Researcher: The target is an MPN domain-containing protein from Chloroflexota: MLTIERPFLDQMLQHLQAEYPLEGCGLLAGDGMGWITAVYPIYNILQSPTNYEMDPRQQIQVFLNIEANGWQMVAIFHSHPQGPESPSPTDIALAFYPEAAHIIVSLQNRTAPIVRAFTIEAQTVTEQTITIM

The starting design is an 86-residue minibinder: MITVEAFRERDARGREIRTVLFTIERDGREFDLELRFFADDPDLPVRHASVRVPPIRERLPSLERVEPIDDRAERFLEILLDLLDQ

Folding the sequences together gives this model.
Amino acid sequence: MLTIERPFLDQMLQHLQAEYPLEGCGLLAGDGMGWITAVYPIYNILQSPTNYEMDPRQQIQVFLNIEANGWQMVAIFHSHPQGPESPSPTDIALAFYPEAAHIIVSLQNRTAPIVRAFTIEAQTVTEQTITIM
Amino acid sequence: MITVEAFRERDARGREIRTVLFTIERDGREFDLELRFFADDPDLPVRHASVRVPPIRERLPSLERVEPIDDRAERFLEILLDLLDQ
């Protein structure tokens, strides 16, 4: 289960909406007690509506910053501007952090974004509950 | 001190996935830099990069080893080393 306070959810969605119609992406940090502590928007160097790659320097800097604060990387998020609400075959194949949530935000209907979270381990996808506070 | 290992597997569609693991010891600290990407097309993205401190020792196990030469992987390593030196 992933618990997200509304200001963090809004921050994530604002970034993803601003990147529309391109895929937006980023990382979430947490305190290990089930709470999100930071949202890290990251530049998608592909500038593509159907794929993403996080800027390598930003991504590595975020991991180092998370460690420096004593936090953990708890979620990877990206949008599907015109795609489904679930992980793509590429998302599943390349998933690498089995303890992290993969948050998919469908912007197919921009006025009502659909936010879902999954764990992916050994190409097995399990949906995870999101609780918004 | 830096060691590097690389491994391959295939996804459900038969695409070769490469995992490159750098284990880095620097100034008494240890890091894993792990990268995961499709090997067959160098234009496809590096979709997963993670840095872990301390390294996760549970491992990568029974995958087939391959030569650890990859320009994308070396670029990520260079970025990490540059950031650690600042």

How does it sit?

Modeller: The structures and outcomes here are a model's predictions, plausible but untested by experiment. The binder's second helix lays Phe76, Ile79, Leu80 and Leu83 along a target helix bearing Pro56, Arg57, Ile60 and Leu64. Its third strand covers target Ala93, Leu94 and Phe96. From the loop after that strand, Arg47 hydrogen-bonds to target Asn51 and Tyr52 and forms a salt bridge with Asp91.

Researcher: What does the first trial, V53H in that loop, do?

Modeller: It ranks better and becomes the baseline. Val53 only grazes target Glu67, and histidine has no stable partner, so the benefit seems indirect. The binder shifts, bringing its Arg29 and Phe31 to target Glu67 and its Leu33 onto target Phe63.

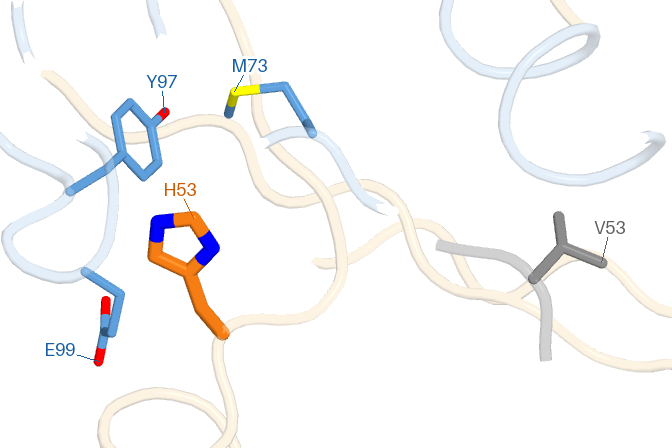
V53H near target Met73, Tyr97 and Glu99, with the old binder laid onto the new pose, the old side chain gray, the new one orange and target residues blue. Only one of the repeated predictions is pictured each time, with dashes for its possible hydrogen bonds; the text follows the consensus of the predictions, so the two can differ.

Researcher: And V46P, earlier in the loop?

Modeller: It is expected to hurt greatly. Either residue just brushes target Glu53, but the binder's third strand loses hydrogen bonds to target Glu67, Phe96 and Tyr97. Proline restricts the backbone, which may disturb how the neighbouring strand sits.

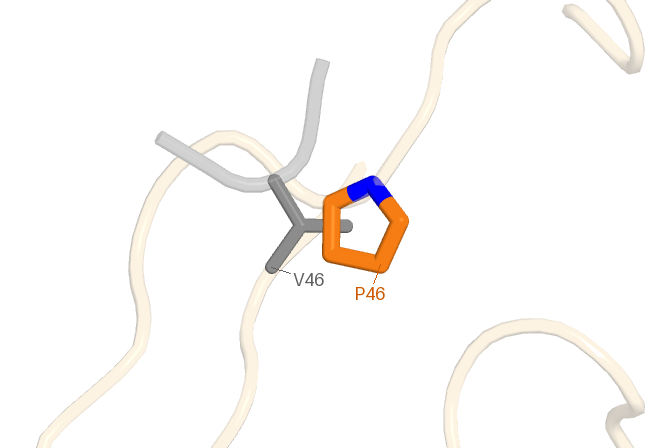
V46P, with no target residue near enough to draw.

Researcher: What about R52E, H53M, I79R and L84H together?

Modeller: That ranks far worse. Binder positions 52 and 53 stay unengaged. In the second helix, Arg79 keeps target Arg57 but gives up Pro56 and Ile60, while His84, just beyond it, leaves Leu64. Lost hydrophobic cover and two adjacent positive charges are plausible causes, though the trial cannot separate them.

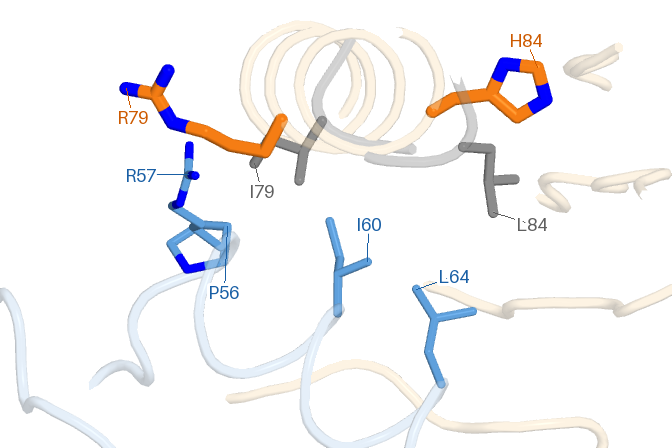
I79R and L84H with target Pro56, Arg57, Ile60 and Leu64.

Researcher: How do F31R, R36I, R47F and A49Y fare?

Modeller: Much worse than the baseline. Phenylalanine cannot reproduce binder Arg47's polar links to target Asn51, Tyr52 and Asp91, and Ile36 lacks Arg36's hydrogen bonds to target Phe96 and Tyr97. In the altered pose, binder Arg31 pairs with target Glu67 and Tyr49's backbone bonds to target Tyr97, apparently too little compensation.

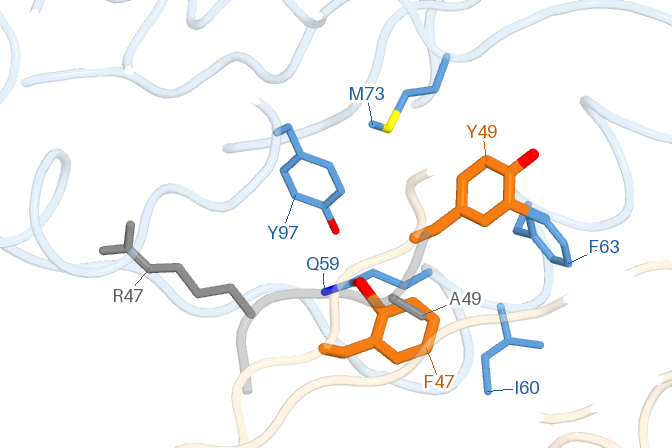
R47F and A49Y with target Gln59, Ile60, Phe63 and Tyr97, the old binder overlaid on the new pose.

Researcher: Does S62R, in the first helix, change anything?

Modeller: The ranking is about the same, so Ser62 stays. Neither side chain holds on to the target, which probably leaves the added charge little to do.

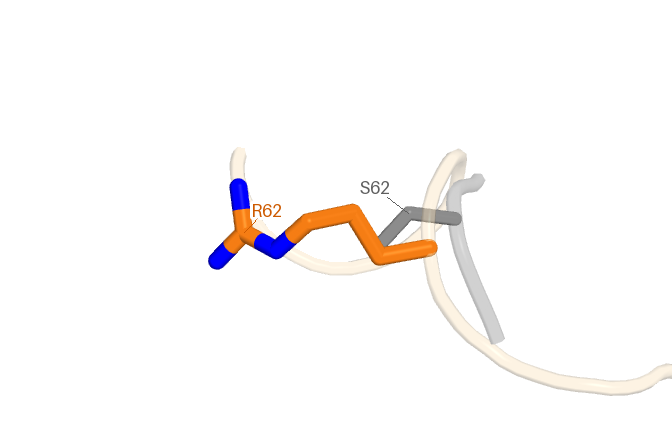
S62R, with no target residue within drawing distance.

Researcher: Next come E34V, P45M, F76H and I79M.

Modeller: Together they are expected to hurt badly. Binder His76 and Met79 both lose target Ile60, Met45 loses the proline's contact with target Leu94, and Val34 rests on target Phe96 without the former backbone bond to Tyr97. The binder moves, perhaps because several patches loosen at once.

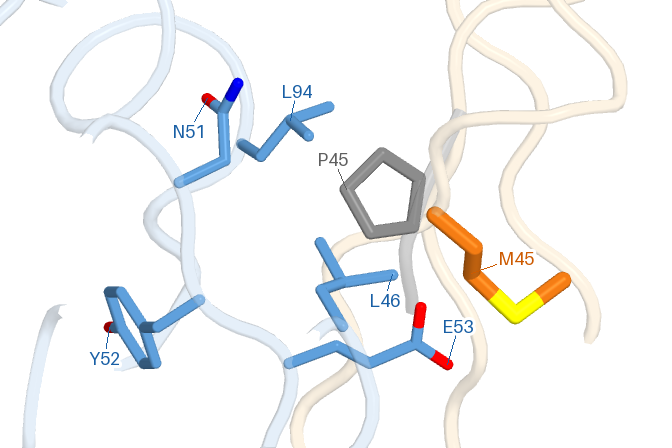
P45M among target Leu46, Asn51, Tyr52, Glu53 and Leu94.

Researcher: What happens with H53T alone?

Modeller: It ranks worse, and His53 is kept. Neither residue has a lasting target contact, so the contacts do not explain the difference.

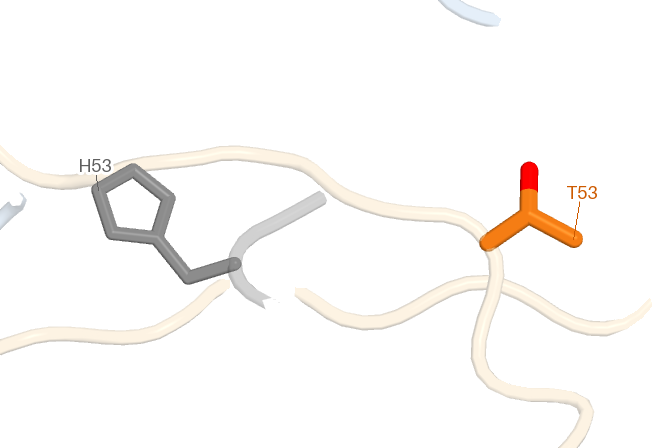
H53T, with the old binder superposed on the new pose and no target residue close enough to show.

Researcher: And R29K, F31Y, P45R and H53Y?

Modeller: This set is expected to hurt. Binder Tyr53 reaches target Phe63 and Met73 as the pose changes, but Lys29 and Tyr31 both let go of target Glu67, and Arg45 loses target Leu94. Lysine preserves Arg29's charge without its salt bridge or hydrogen bond, suggesting that reach and geometry matter too.

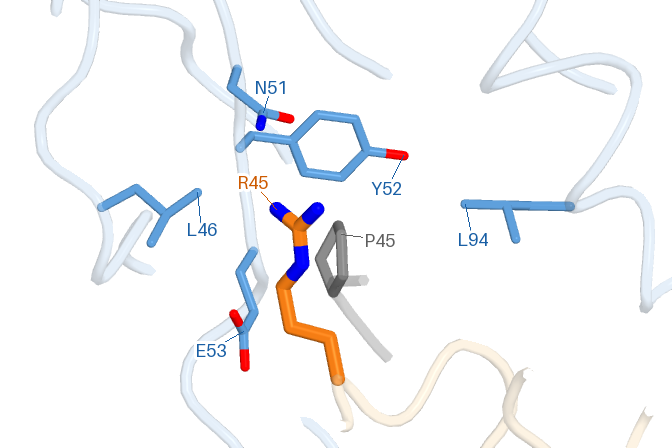
P45R beside target Leu46, Asn51, Tyr52, Glu53 and Leu94.

Researcher: Where do F31V, R52K, F76I and I79A land?

Modeller: They rank far worse. Three hydrophobic binder side chains shrink: Val31 hardly reaches target Leu64, and neither Ile76 nor Ala79 covers target Ile60. The binder repositions and its Lys52 gains a salt bridge to target Glu67, while its Arg29 loses one. Thinner packing along the target helix is a likely cost.

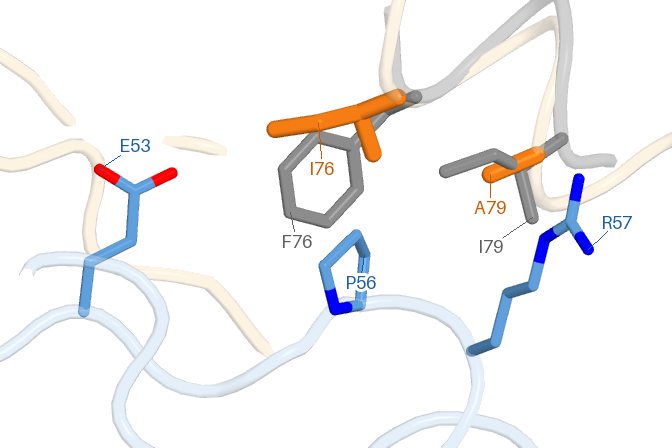
F76I and I79A with target Glu53, Pro56 and Arg57, the old binder placed on the new pose.

Researcher: What about F31L by itself, in the third strand?

Modeller: It makes little difference, and the baseline stands. Leucine keeps the contact with target Glu67 and drops the one with Leu64, so the aromatic ring appears dispensable.

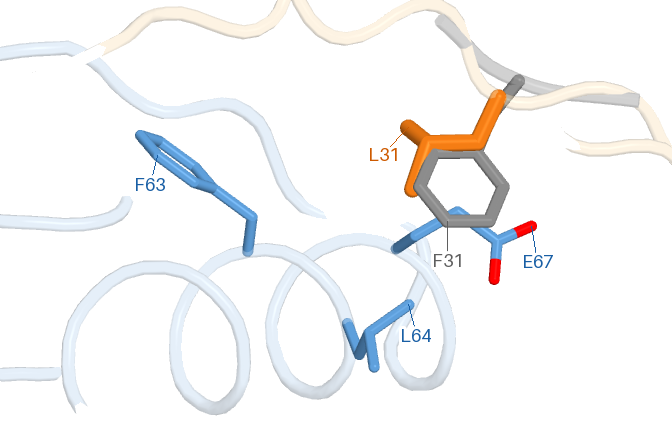
F31L next to target Phe63, Leu64 and Glu67.

Researcher: And F31L combined with V51M, R52I and I56Y?

Modeller: That is expected to help, and all four substitutions enter the baseline. Where binder Val51 meets only target Phe63, the longer, flexible methionine also reaches Ile66, Glu67 and Met73. Tyr56, in the binder's first helix, lies against target Pro98 and Glu99, which isoleucine does not engage. Binder position 52 still has no partner. Since F31L alone is neutral, the wider packing by Met51 and Tyr56 is the likeliest explanation, but neither is isolated.

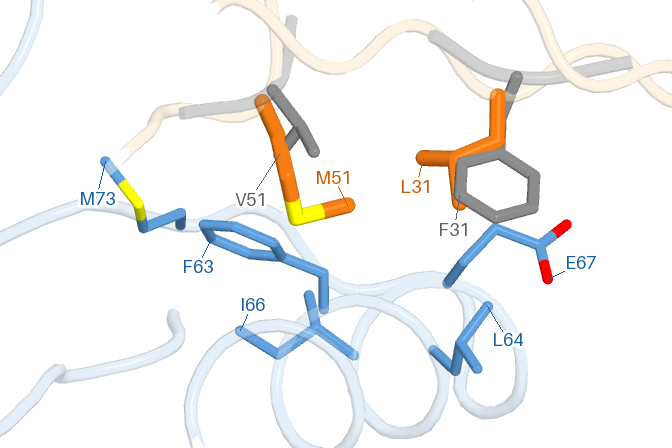
V51M and F31L with target Phe63, Leu64, Ile66, Glu67 and Met73.

Researcher: From that baseline, what do S50N, R75E, L80R and L84F do?

Modeller: The design ranks much worse. Binder Asn50 adds a hydrogen bond to target Glu99, but positions 75, 80 and 84, in and just after the second helix, lose target Pro56, Ile60 and Leu64 respectively. Charged arginine is a poor substitute for leucine on a nonpolar surface, and the new bond probably cannot offset the lost packing.

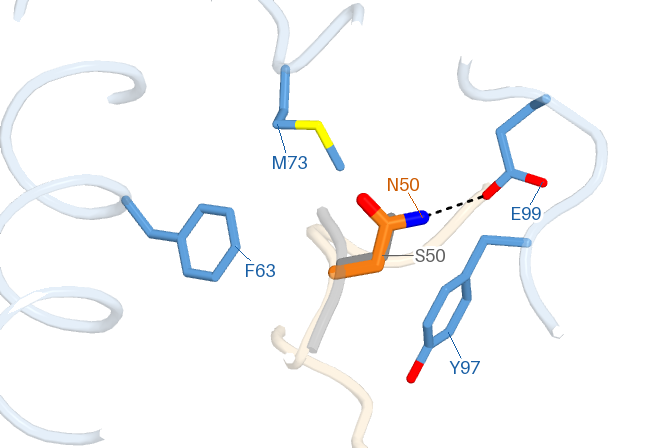
S50N with target Phe63, Met73, Tyr97 and Glu99.

Researcher: Suppose the loop takes R47E, H48A, A49S and M51V.

Modeller: Those are expected to hurt severely. Glu47 reverses the binder charge that pairs with target Asp91, and the arginine's whole network disappears as the pose moves. Ala48 leaves target Met54 and Ile76, Ser49 loses the backbone bond to target Gln59, and Val51 is disengaged. The loop seems to lose its footing at both ends.

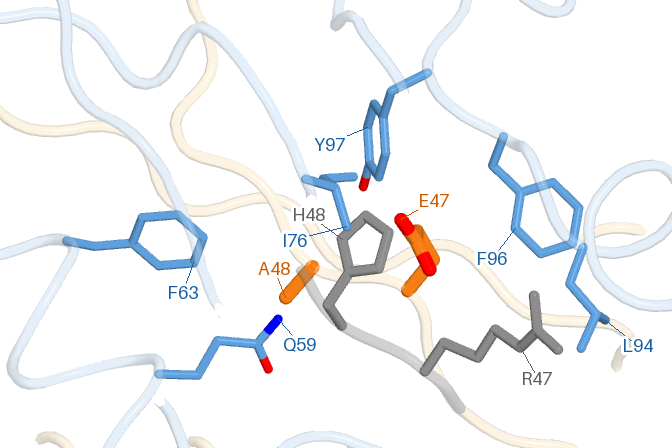
R47E and H48A with target Phe63, Ile76, Phe96 and Tyr97, the old binder overlaid on the new pose.

Researcher: What about H48L, A49N, H53Y and Y56K?

Modeller: They rank far worse. Binder Leu48 lies against target Gln59, Ile60 and Phe63, away from histidine's place by Met54, Ile76 and Tyr97. Asn49 only skims the surface, Tyr53 loses target Gln72, and Lys56 exchanges the tyrosine's packing for a hydrogen bond to the backbone of target Phe96. The new contacts appear to be a poorer fit overall.

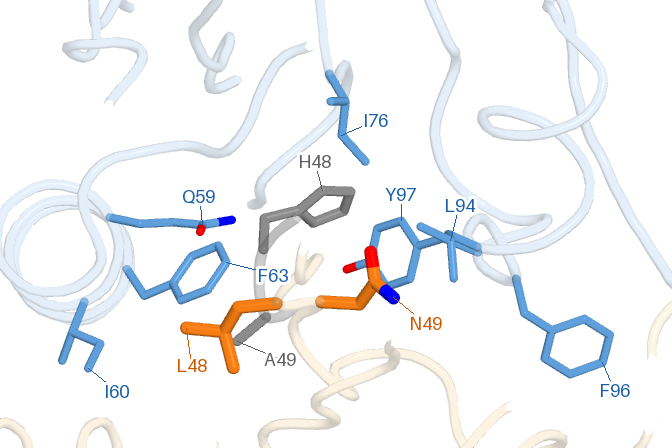
H48L and A49N near target Gln59, Ile60, Phe63, Ile76 and Tyr97.

Researcher: How does the trial with L31F, H48A, M51L and F76R go?

Modeller: It ranks worse. Binder Phe31 regains target Leu64, and Arg76 still covers target Ile60 while adding Pro56. However, Ala48 has none of the histidine's contacts, and Leu51 keeps target Phe63 and Ile66 without reaching Glu67 or Met73. The shorter loop side chains may be responsible, though the new charge could contribute.

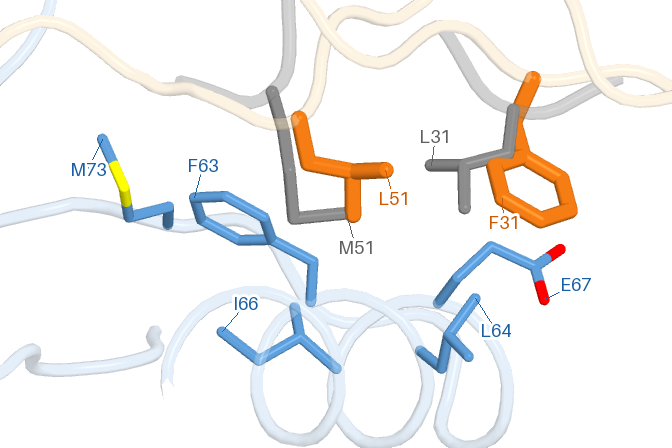
M51L and L31F against target Phe63, Leu64, Ile66, Glu67 and Met73.

Researcher: And R29K, E34N, R47F and I79L?

Modeller: These are expected to hurt a great deal. Binder Phe47 settles on target Pro56 in a shifted pose, abandoning the polar site. Lys29 loses the salt bridge to target Glu67, Asn34 the bond to target Tyr97, and Leu79 the contact with target Ile60. Each set replacing Arg47 fares very poorly, which suggests an anchor, although other substitutions always accompany it.

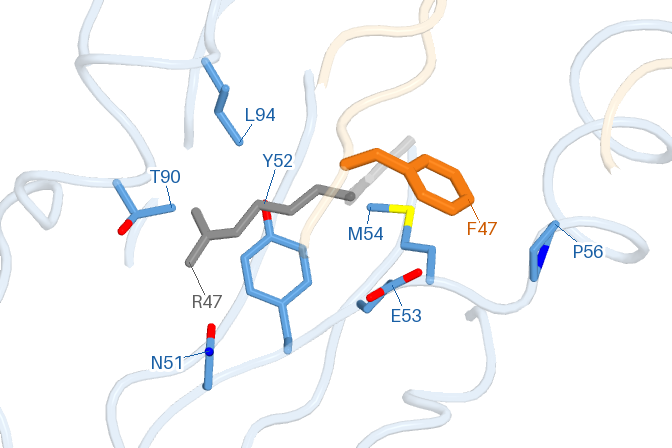
R47F with target Asn51, Tyr52, Met54, Pro56 and Leu94.

Researcher: What comes of F38P, H48A, M51V and E78D?

Modeller: A far worse ranking. Binder Pro38 loses target Leu94 and may distort the third strand, since proline lacks a backbone hydrogen-bond donor. Val51 retains only target Phe63. Ala48 keeps target Ile76 and Tyr97 this time but loses Met54, while binder position 78 makes no contact either way.

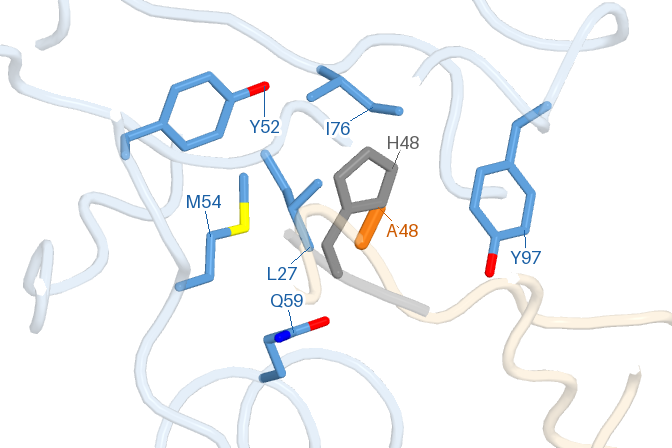
H48A among target Tyr52, Met54, Gln59, Ile76 and Tyr97.

Researcher: And S50Y alone, in the loop?

Modeller: It ranks about level with the baseline, so Ser50 remains. Serine touches target Tyr97, and tyrosine adds Met73, Glu99 and Ala100. The contacts do not reveal why that broader footprint brings no gain.

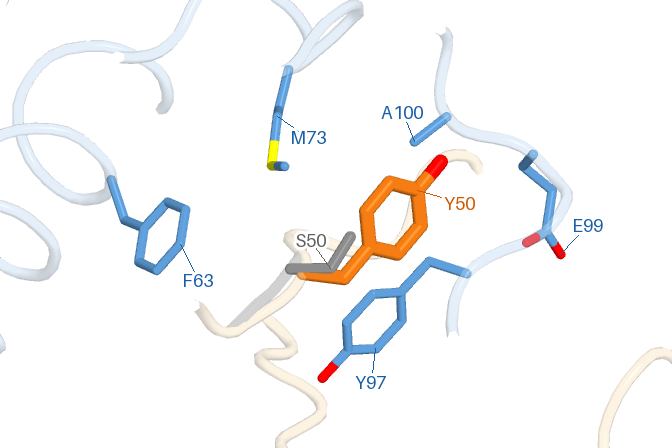
S50Y with target Phe63, Met73, Tyr97, Glu99 and Ala100.

Researcher: Which design is best overall?

Modeller: The one carrying F31L, V51M, R52I, V53H and I56Y. It ranks far better than the start, and its interface is predicted with confidence: MITVEAFRERDARGREIRTVLFTIERDGRELDLELRFFADDPDLPVRHASMIHPPYRERLPSLERVEPIDDRAERFLEILLDLLDQ

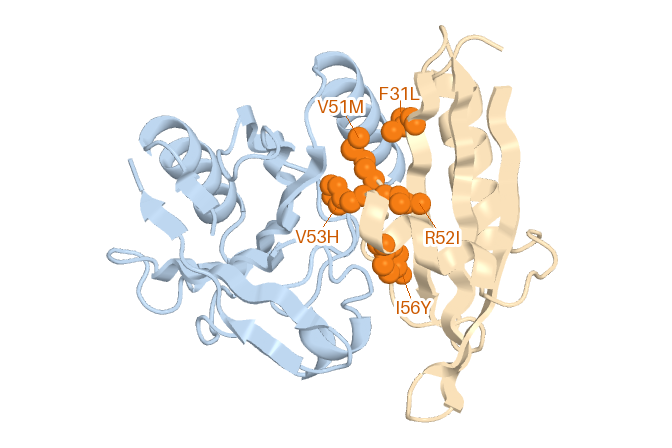
The final complex, with the target pale blue, the binder pale orange and side chains that differ from the start as orange spheres.

Researcher: So what does this target want from a binder?

Modeller: The predictions favor a loop with arginine at 47, serving target Asn51, Tyr52 and Asp91, and histidine at 48, against target Met54, Ile76 and Tyr97. At 51 they favor a long hydrophobic side chain, methionine, spanning target Phe63 to Met73. Tyrosine at binder position 56 extends the interface to target Pro98 and Glu99, and histidine at 53 outranks valine and threonine.

They also favor hydrophobic residues at binder positions 76, 79, 80, 83 and 84 over target Ile60 and Leu64. On the binder's third strand, Arg29 pairs with target Glu67, while Glu34, Arg36 and Phe38 hold target Leu94, Phe96 and Tyr97.

Most of these preferences are inferred from grouped substitutions. With that caution, the predictions argue against replacing binder Arg47, shortening 48 or 51, putting proline at 38 or 46, or making the second helix's hydrophobic face smaller or charged.